Biochemist: The target is a bacterial hemerythrin-like domain-containing protein: MSDPSQGLKEFFTLEHRQCDGKWAEVESAVGAGAADAVATSWSAFQSDLQKHLRMEEEVLFPAFEQATGMTEGGPTFVMRSEHEQMRGLLEQMGAAADGGEHEELIDLGDTLLMLIQQHNQKEEHMLYPMAEQALAADWTKIRERLAEY

The starting design is a 69-residue minibinder: MSVLQQFMEIMKSAVKAKSVKDLRKLMKVAKKIEKENPEAKAQAAFVKEFLNFQIALQKKKEKEEAKKQ

Computed backbone of the complex, before any changes:
């Protein structure tokens, strides 16, 4: 169960680290030549990343937009656009994984990781601190919604 | 007011801005804050990238309005 003293920035930053760990498991499975482990670890990574993106798009970003008034053309618009770029890569990676093309999966994954790292730095350094300030009064309720994912 | 709060106010103003001129004024303010607070270079980079995005959107909007005349 989540630590009730955990703030918004810490919650989402930890989500980023968990996703990072899942990708490292895919890389390890490919390096070991373990086809069953590649399929399992890829499925887990894809599921966790998609869940994280949905938590942001369905809960965090709307709450931030409402609290700050920054909607059309705001920073969450940029973040949503980058999420769509990630989904495009995930689709290609899924096809590579389904076809047993593990070298292609890793090549596409290197591209995705670079995109994720740039994206996550923006969130961790600016968006999450801003959201933590703007949503302080609502965080307990928001956290309860996030626990349903 | 903290640097994070100053940058957030710049971003809020940028979303409401109605001209490229106003957005460029906000860019000057962001660059001044960056110069005065070198430890906030990563935050300033984010804000400047956001302002450049807003300027590009506003330029497109102004170009489309000019075509209607």
């Amino acid at each position: 169960m989540s630590d009730p003293s955990q703030g918004l920035k810490e919650f989402f930053t930890l989500e980023h680290r968990q996703c990072d760990g899942k990708w490292a498991e895919v890389e390890s499975a490919v390096g070991a030549g373990a086809a069953d482990a590649v399929a399992t670890s890829w499925s887990a990574f894809q599921s966790d990343l998609q869940k994280h993106l949905r938590m942001e798009e369905e809960v965090l970003f709307p709450a931030f937009e409402q609290a700050t008034g920054m909607t059309e053309g705001g920073p969450t618009f940029v973040m949503r656009s980058e999420h769509e770029q990630m989904r495009g890569l995930l689709e290609q990676m899924g096809a590579a994984a389904d076809g047993g093309e593990h070298e292609e999966l890793i090549d596409l994954g290197d591209t995705l990781l670079m995109l994720i790292q740039q994206h996550n730095q923006k969130e961790e350094h600016m968006l999450y601190p801003m959201a933590e300030q703007a949503l302080a009064a609502d965080w307990t309720k928001i956290r309860e919604r996030l626990a349903e994912y | 007011m903290s640097v994070l709060q100053q940058f957030m106010e710049i971003m809020k103003s940028a979303v409401k801005a109605k001209s490229v001129k106003d957005l460029r004024k906000l860019m000057k303010v962001a660059k001044k804050i960056e110069k005065e607070n070198p430890e906030a270079k990563a935050q300033a980079a984010f804000v400047k990238e956001f302002l450049n995005f807003q300027i590009a959107l506003q330029k497109k909007k102004e170009k489309e309005e000019a075509k209607k005349q």

How does it sit?

Structural biologist: On its first and third helices. Helix 1 lays Leu4, Phe7, Met8, Met11, Lys12 and Val15 across a methionine-rich target surface that includes Met70, Met126 and Met130. From helix 3, Phe46 and Phe50 meet target Pro75, Glu49 forms a salt bridge with target Lys122, and Gln54 hydrogen-bonds to the backbone of target Gly73. Every structure here, and every verdict on whether binding rises, falls or holds, is computed rather than measured.

Biochemist: What does Q54H do?

Structural biologist: It is predicted to bind better and becomes the parent sequence. Histidine keeps the hydrogen bond to target Gly73 and also rests against that residue, as binder Phe50 now does. A flat ring probably suits a loop whose glycines leave the backbone exposed.

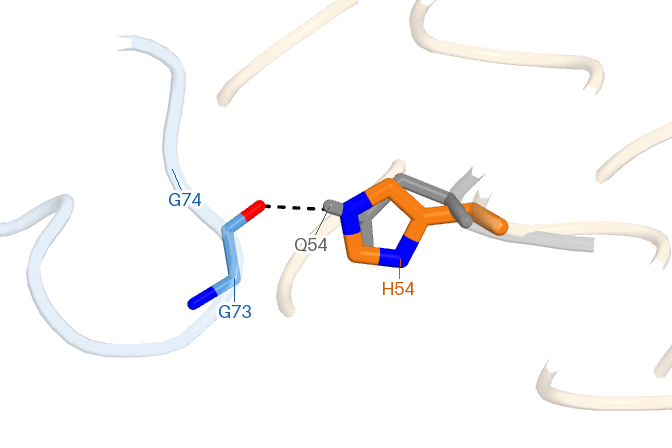
Q54H beside target Gly73 and Gly74, with the old side chain gray, the new one orange and target residues blue. These views use one predicted model apiece and draw its polar contacts as dashes; the description keeps to bonds found in a majority of the models.

Biochemist: And K12Y+F50Y+F53E?

Structural biologist: That candidate scores far below the parent sequence. Tyr12 keeps target Met70 but loses Thr68, Tyr50 hydrogen-bonds to the target's Gly73 backbone, and Glu53 grazes target Val78 where phenylalanine grazed Phe77. Adding polar groups near a greasy surface may be costly, but no substitution can be singled out.

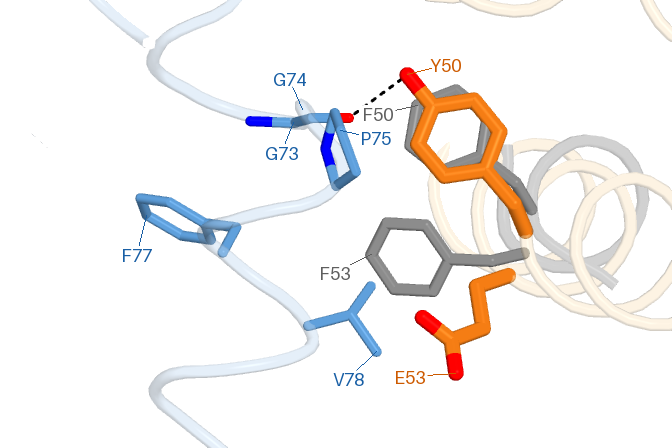
F50Y and F53E with target Gly73, Gly74, Pro75, Phe77 and Val78.

Biochemist: What about L57K, in helix 3?

Structural biologist: Predicted affinity is essentially unchanged, so it is not kept. Neither leucine nor lysine makes lasting contact with the target.

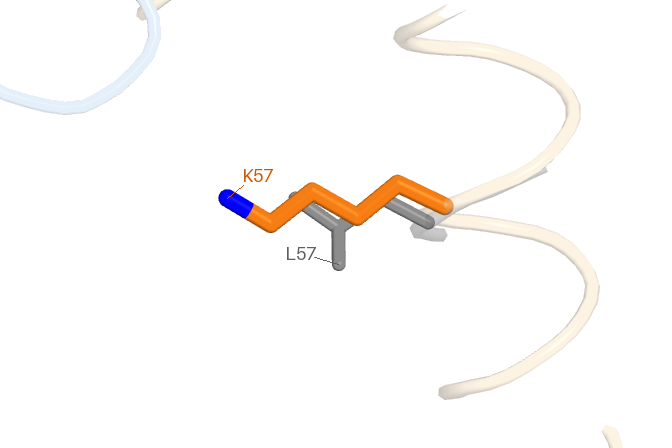
L57K, with no target residue close enough to draw.

Biochemist: How does L4A fare?

Structural biologist: It is a much poorer predicted binder. Leu4 spans target Met126, Pro129, Met130 and Gln133, whereas alanine only brushes Met130. A methyl group seems too short to cover this largely nonpolar patch.

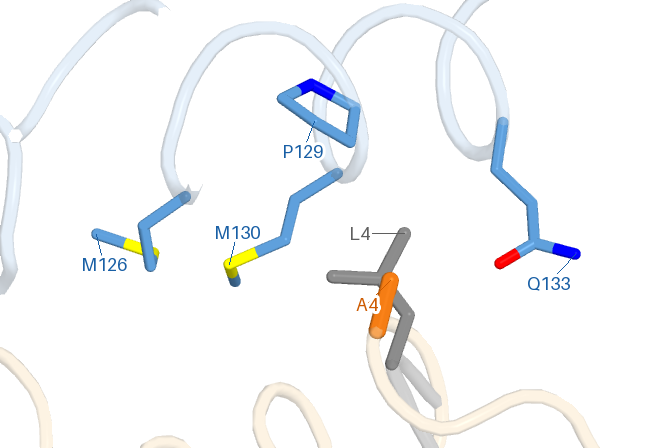
L4A facing target Met126, Pro129, Met130 and Gln133.

Biochemist: And M11A, further along helix 1?

Structural biologist: It is predicted to destabilize the complex severely. Met11 leans on target Met130, while alanine just skims target Met70. Binder Met8 picks up target Thr68, but that apparently cannot make up for the lost hydrophobic bulk.

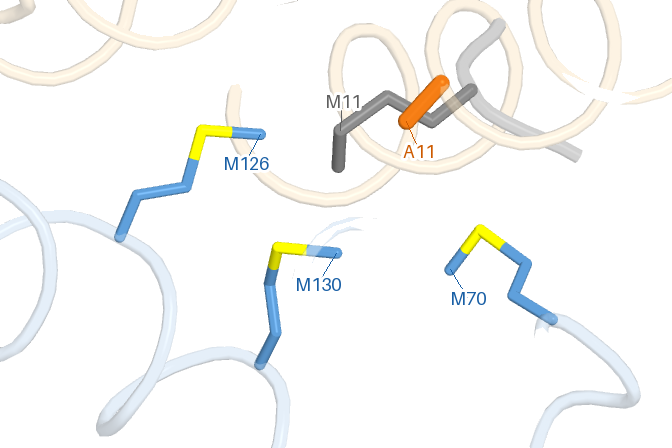
M11A among target Met70, Met126 and Met130.

Biochemist: What happens with L4I+M11L+F50N?

Structural biologist: Predicted affinity is much lower. Ile4 loses target Met126, although Leu11 reaches target Met70 as well as Met130. Asn50 has only glancing contact with the target's Gly73 to Pro75 stretch, where phenylalanine lay snugly. Losing that ring is a plausible cause, though these substitutions are not separated.

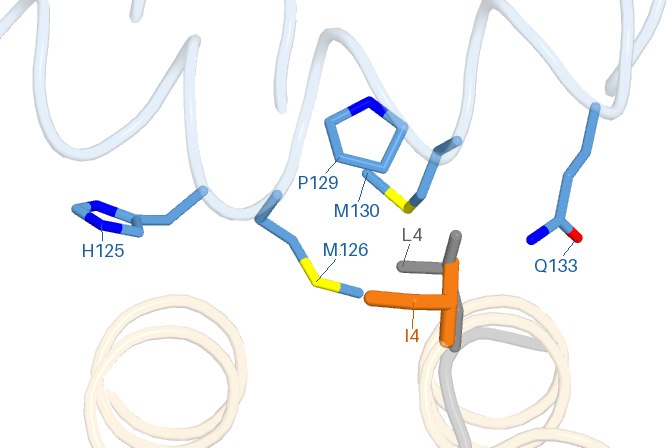
L4I near target His125, Met126, Pro129, Met130 and Gln133.

Biochemist: What about K12R+V15A+F46Y?

Structural biologist: It is predicted to bind far worse. Arg12 gains a hydrogen bond to the backbone of target Thr68, but Ala15 trades target Met70 for Gly73, Tyr46 loses target Pro75, and binder Phe50 slips off Gly73. The lost nonpolar contacts may outweigh the new bond.

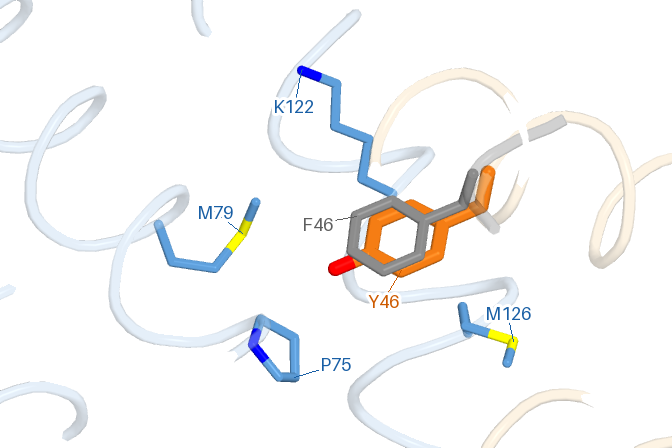
F46Y with target Pro75, Met79, Lys122 and Met126.

Biochemist: How does M8Y+M11F+R24E compare?

Structural biologist: It scores above the parent sequence and replaces it. Both methionines reached only target Met130. Tyr8 adds target Thr68 and Met70, and Phe11 adds target Met70, Pro75 and Met126. Position 24, in helix 2, stays off the interface.

Elsewhere, binder Gln43, Phe46 and Phe50 gain target His125, Met79 and Val78 respectively, while binder Leu4 loses Met130 and Lys12 loses Thr68. Broad rings nestle well against flexible methionines, which may explain the gain, but the credit belongs to the set.

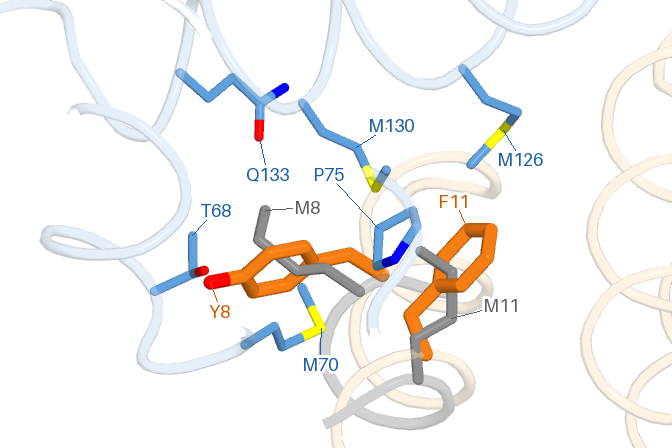
M11F and M8Y with target Thr68, Met70, Pro75, Met126, Met130 and Gln133.

Biochemist: What does K61R do?

Structural biologist: It scores level with the parent sequence, which stands. This helix 3 position keeps its positive charge, and neither side chain engages the target.

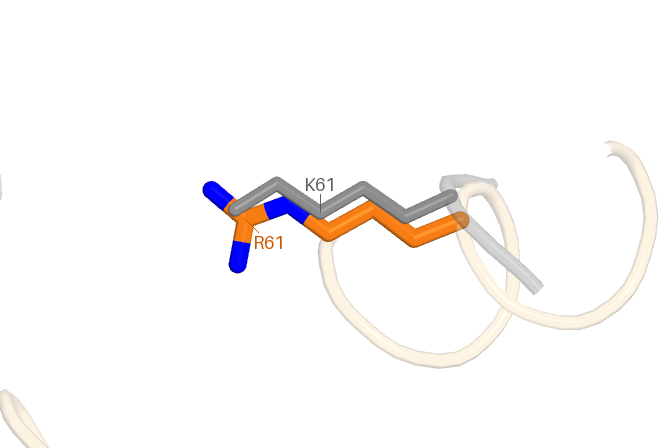
K61R, with no target residue near enough to show.

Biochemist: And F7Y+F53I+L57K?

Structural biologist: This is a better predicted binder, and all three substitutions carry forward. Tyr7 keeps phenylalanine's contact with target Met126, position 53 goes from resting on target Phe77 to grazing Val78, and Lys57 stays clear. Binder Leu4 regains target Met130. These small shifts do not really explain the improvement, and L57K alone was neutral earlier.

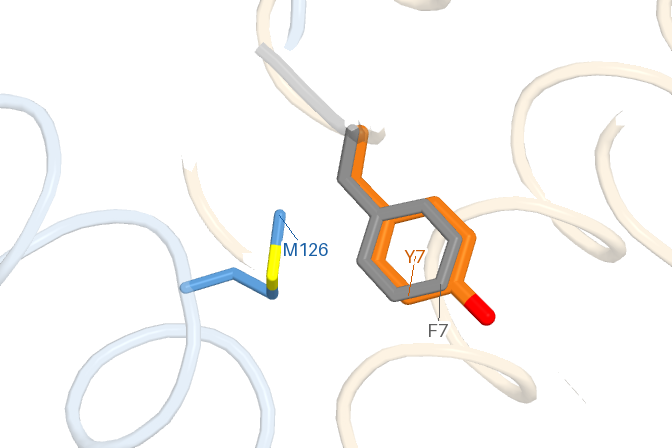
F7Y beside target Met126.

Biochemist: What about L4Y+Y8F+Q43E?

Structural biologist: It is predicted to destabilize the complex greatly. Phe8 keeps tyrosine's contacts and adds target Phe64, and Glu43 adds a hydrogen bond to target His125, yet Tyr4 loses target Met130. A rigid ring may fit that spot less well than leucine, though losing the Tyr8 hydroxyl or adding a charge could also matter.

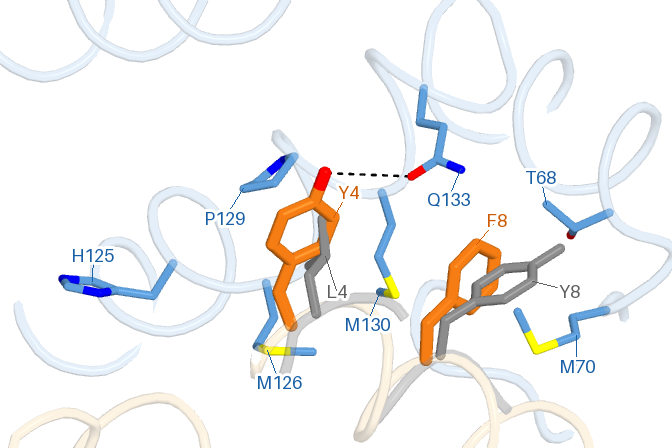
L4Y and Y8F with target Thr68, Met70, His125, Met126, Pro129, Met130 and Gln133.

Biochemist: How does F46Y+E49K+F50M fare?

Structural biologist: It scores far below the parent sequence, and its placement is too uncertain to describe new contacts. In the parent sequence, Phe46 touches target Pro75, Val78, Met79, Lys122 and Met126, and Phe50 covers target Gly73 to Pro75 and Val78. Glu49 pairs with target Lys122, though it also lies near the like-charged Glu82. Altering both rings while reversing that charge may undo the grip of helix 3.

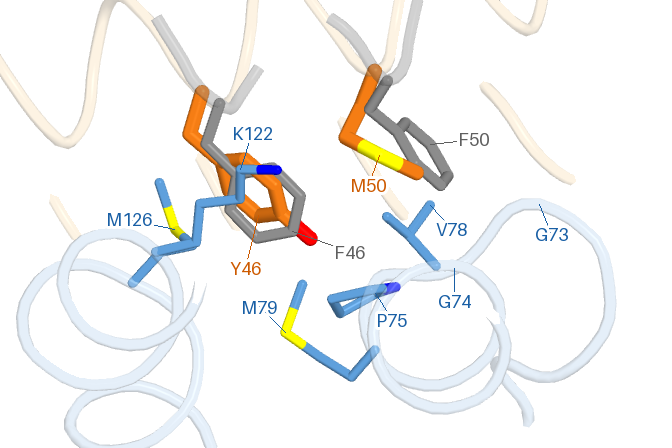
F46Y and F50M with target Gly73, Gly74, Pro75, Val78, Met79, Lys122 and Met126.

Biochemist: And L4H by itself?

Structural biologist: It is predicted to bind much worse. Like tyrosine, histidine keeps target Met126 and Pro129 but misses Met130. Taken with the alanine result, this suggests the patch needs both leucine's reach and its nonpolar shape.

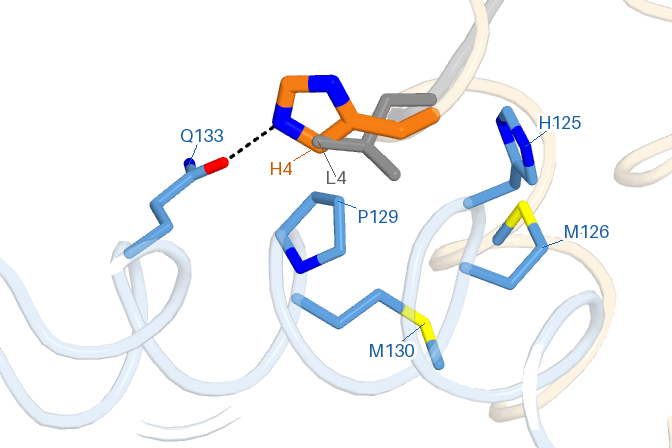
L4H facing target His125, Met126, Pro129, Met130 and Gln133.

Biochemist: What does I53M do?

Structural biologist: Predicted affinity stays about the same, so Ile53 remains. The longer methionine settles against target Val78, which isoleucine only grazes, but that contact appears to add little.

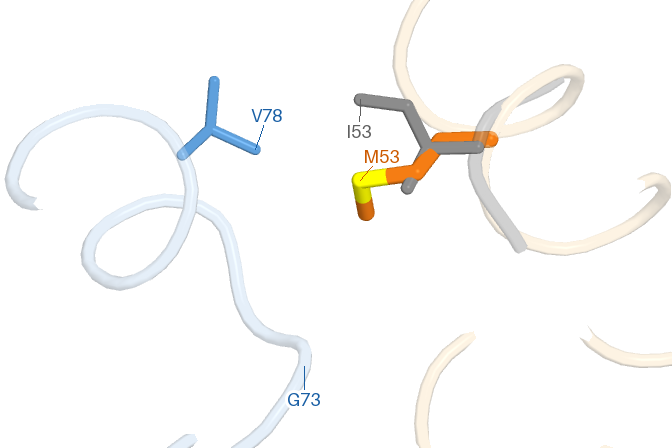
I53M near target Gly73 and Val78.

Biochemist: What about A42E, in helix 3?

Structural biologist: It is predicted to bind about equally well and is not adopted. Glutamate touches target His125 as alanine does, and binder Gln43 gains a hydrogen bond to that residue's backbone. The position seems to tolerate a charge without profiting from it.

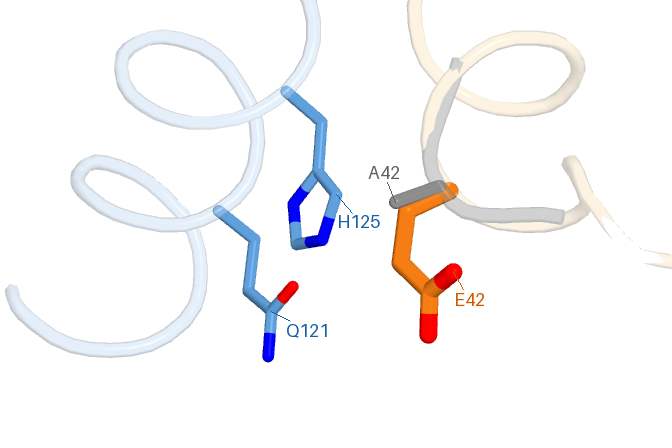
A42E beside target Gln121 and His125.

Biochemist: How does Y7M+F11I+F46D compare?

Structural biologist: It is a far poorer predicted binder. Met7 lets go of target Met126, while Ile11 keeps phenylalanine's partners. Asp46 retains target Lys122 and Met126 but loses Pro75, Val78 and Met79. Binder Leu4, Gln43 and Phe50 also shed contacts. A short, charged side chain in that hydrophobic site is a likely culprit, although three rings disappear together.

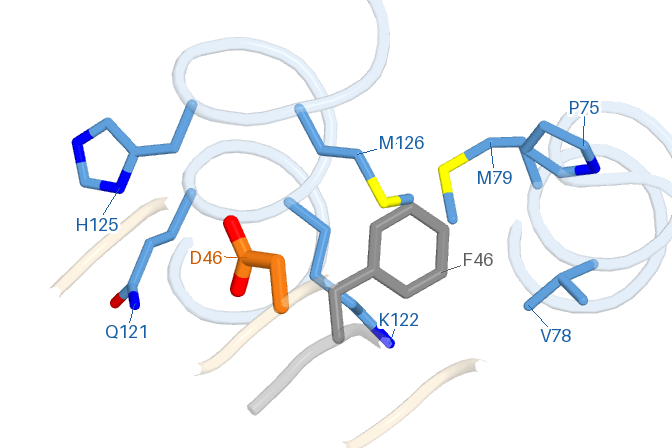
F46D with target Pro75, Val78, Met79, Gln121, Lys122, His125 and Met126.

Biochemist: And Y7K+Y8F+E49Q?

Structural biologist: Predicted affinity is far lower. Lys7 still touches target Met126, Phe8 again adds target Phe64, and Gln49 turns the salt bridge with target Lys122 into a hydrogen bond. Binder Ala42 shifts from target His125 to Gln121. A charge beside methionine, the missing Tyr8 hydroxyl or the lost ion pair could each contribute.

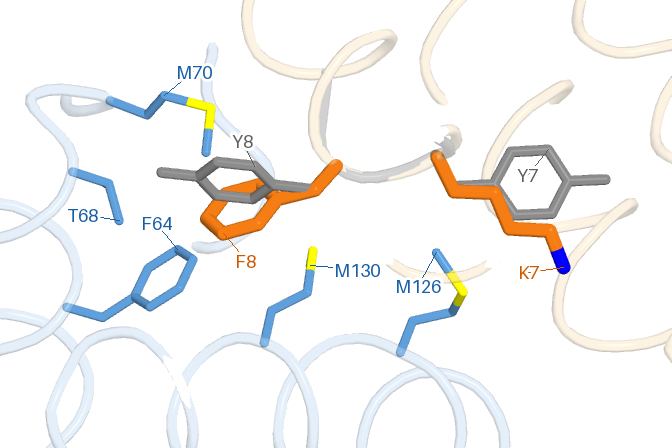
Y8F and Y7K with target Phe64, Thr68, Met70, Met126 and Met130.

Biochemist: Which design comes out best?

Structural biologist: The one carrying F7Y+M8Y+M11F+R24E+F53I+Q54H+L57K. It is predicted to bind far better than the start, and its modelled interface is confident: MSVLQQYYEIFKSAVKAKSVKDLEKLMKVAKKIEKENPEAKAQAAFVKEFLNIHIAKQKKKEKEEAKKQ

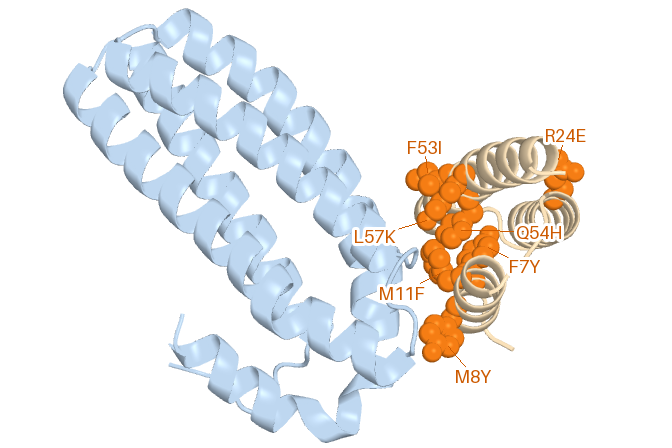
The whole final complex, target pale blue and binder pale orange, with side chains that differ from the start as orange spheres.

Biochemist: So what does this target want from a binder?

Structural biologist: The predictions favor broad hydrophobic coverage of its methionines and prolines. On binder helix 1, that means leucine at 4 and a bulky nonpolar residue at 11, ideally with the combination Tyr7, Tyr8 and Phe11 spread over target Met70, Met126 and Met130. On helix 3, they favor histidine at 54 against the backbone of target Gly73. They also favor keeping Phe46 and Phe50 around target Pro75 and Val78, and Glu49 opposite target Lys122, although those three were only changed alongside other substitutions.

Binder positions 42, 53, 57 and 61 tolerate the single substitutions tried. The predictions argue against shrinking 4 or 11, placing a polar ring at 4, or giving up nonpolar contact at 46 and 50 for polar groups, even when a hydrogen bond appears in exchange.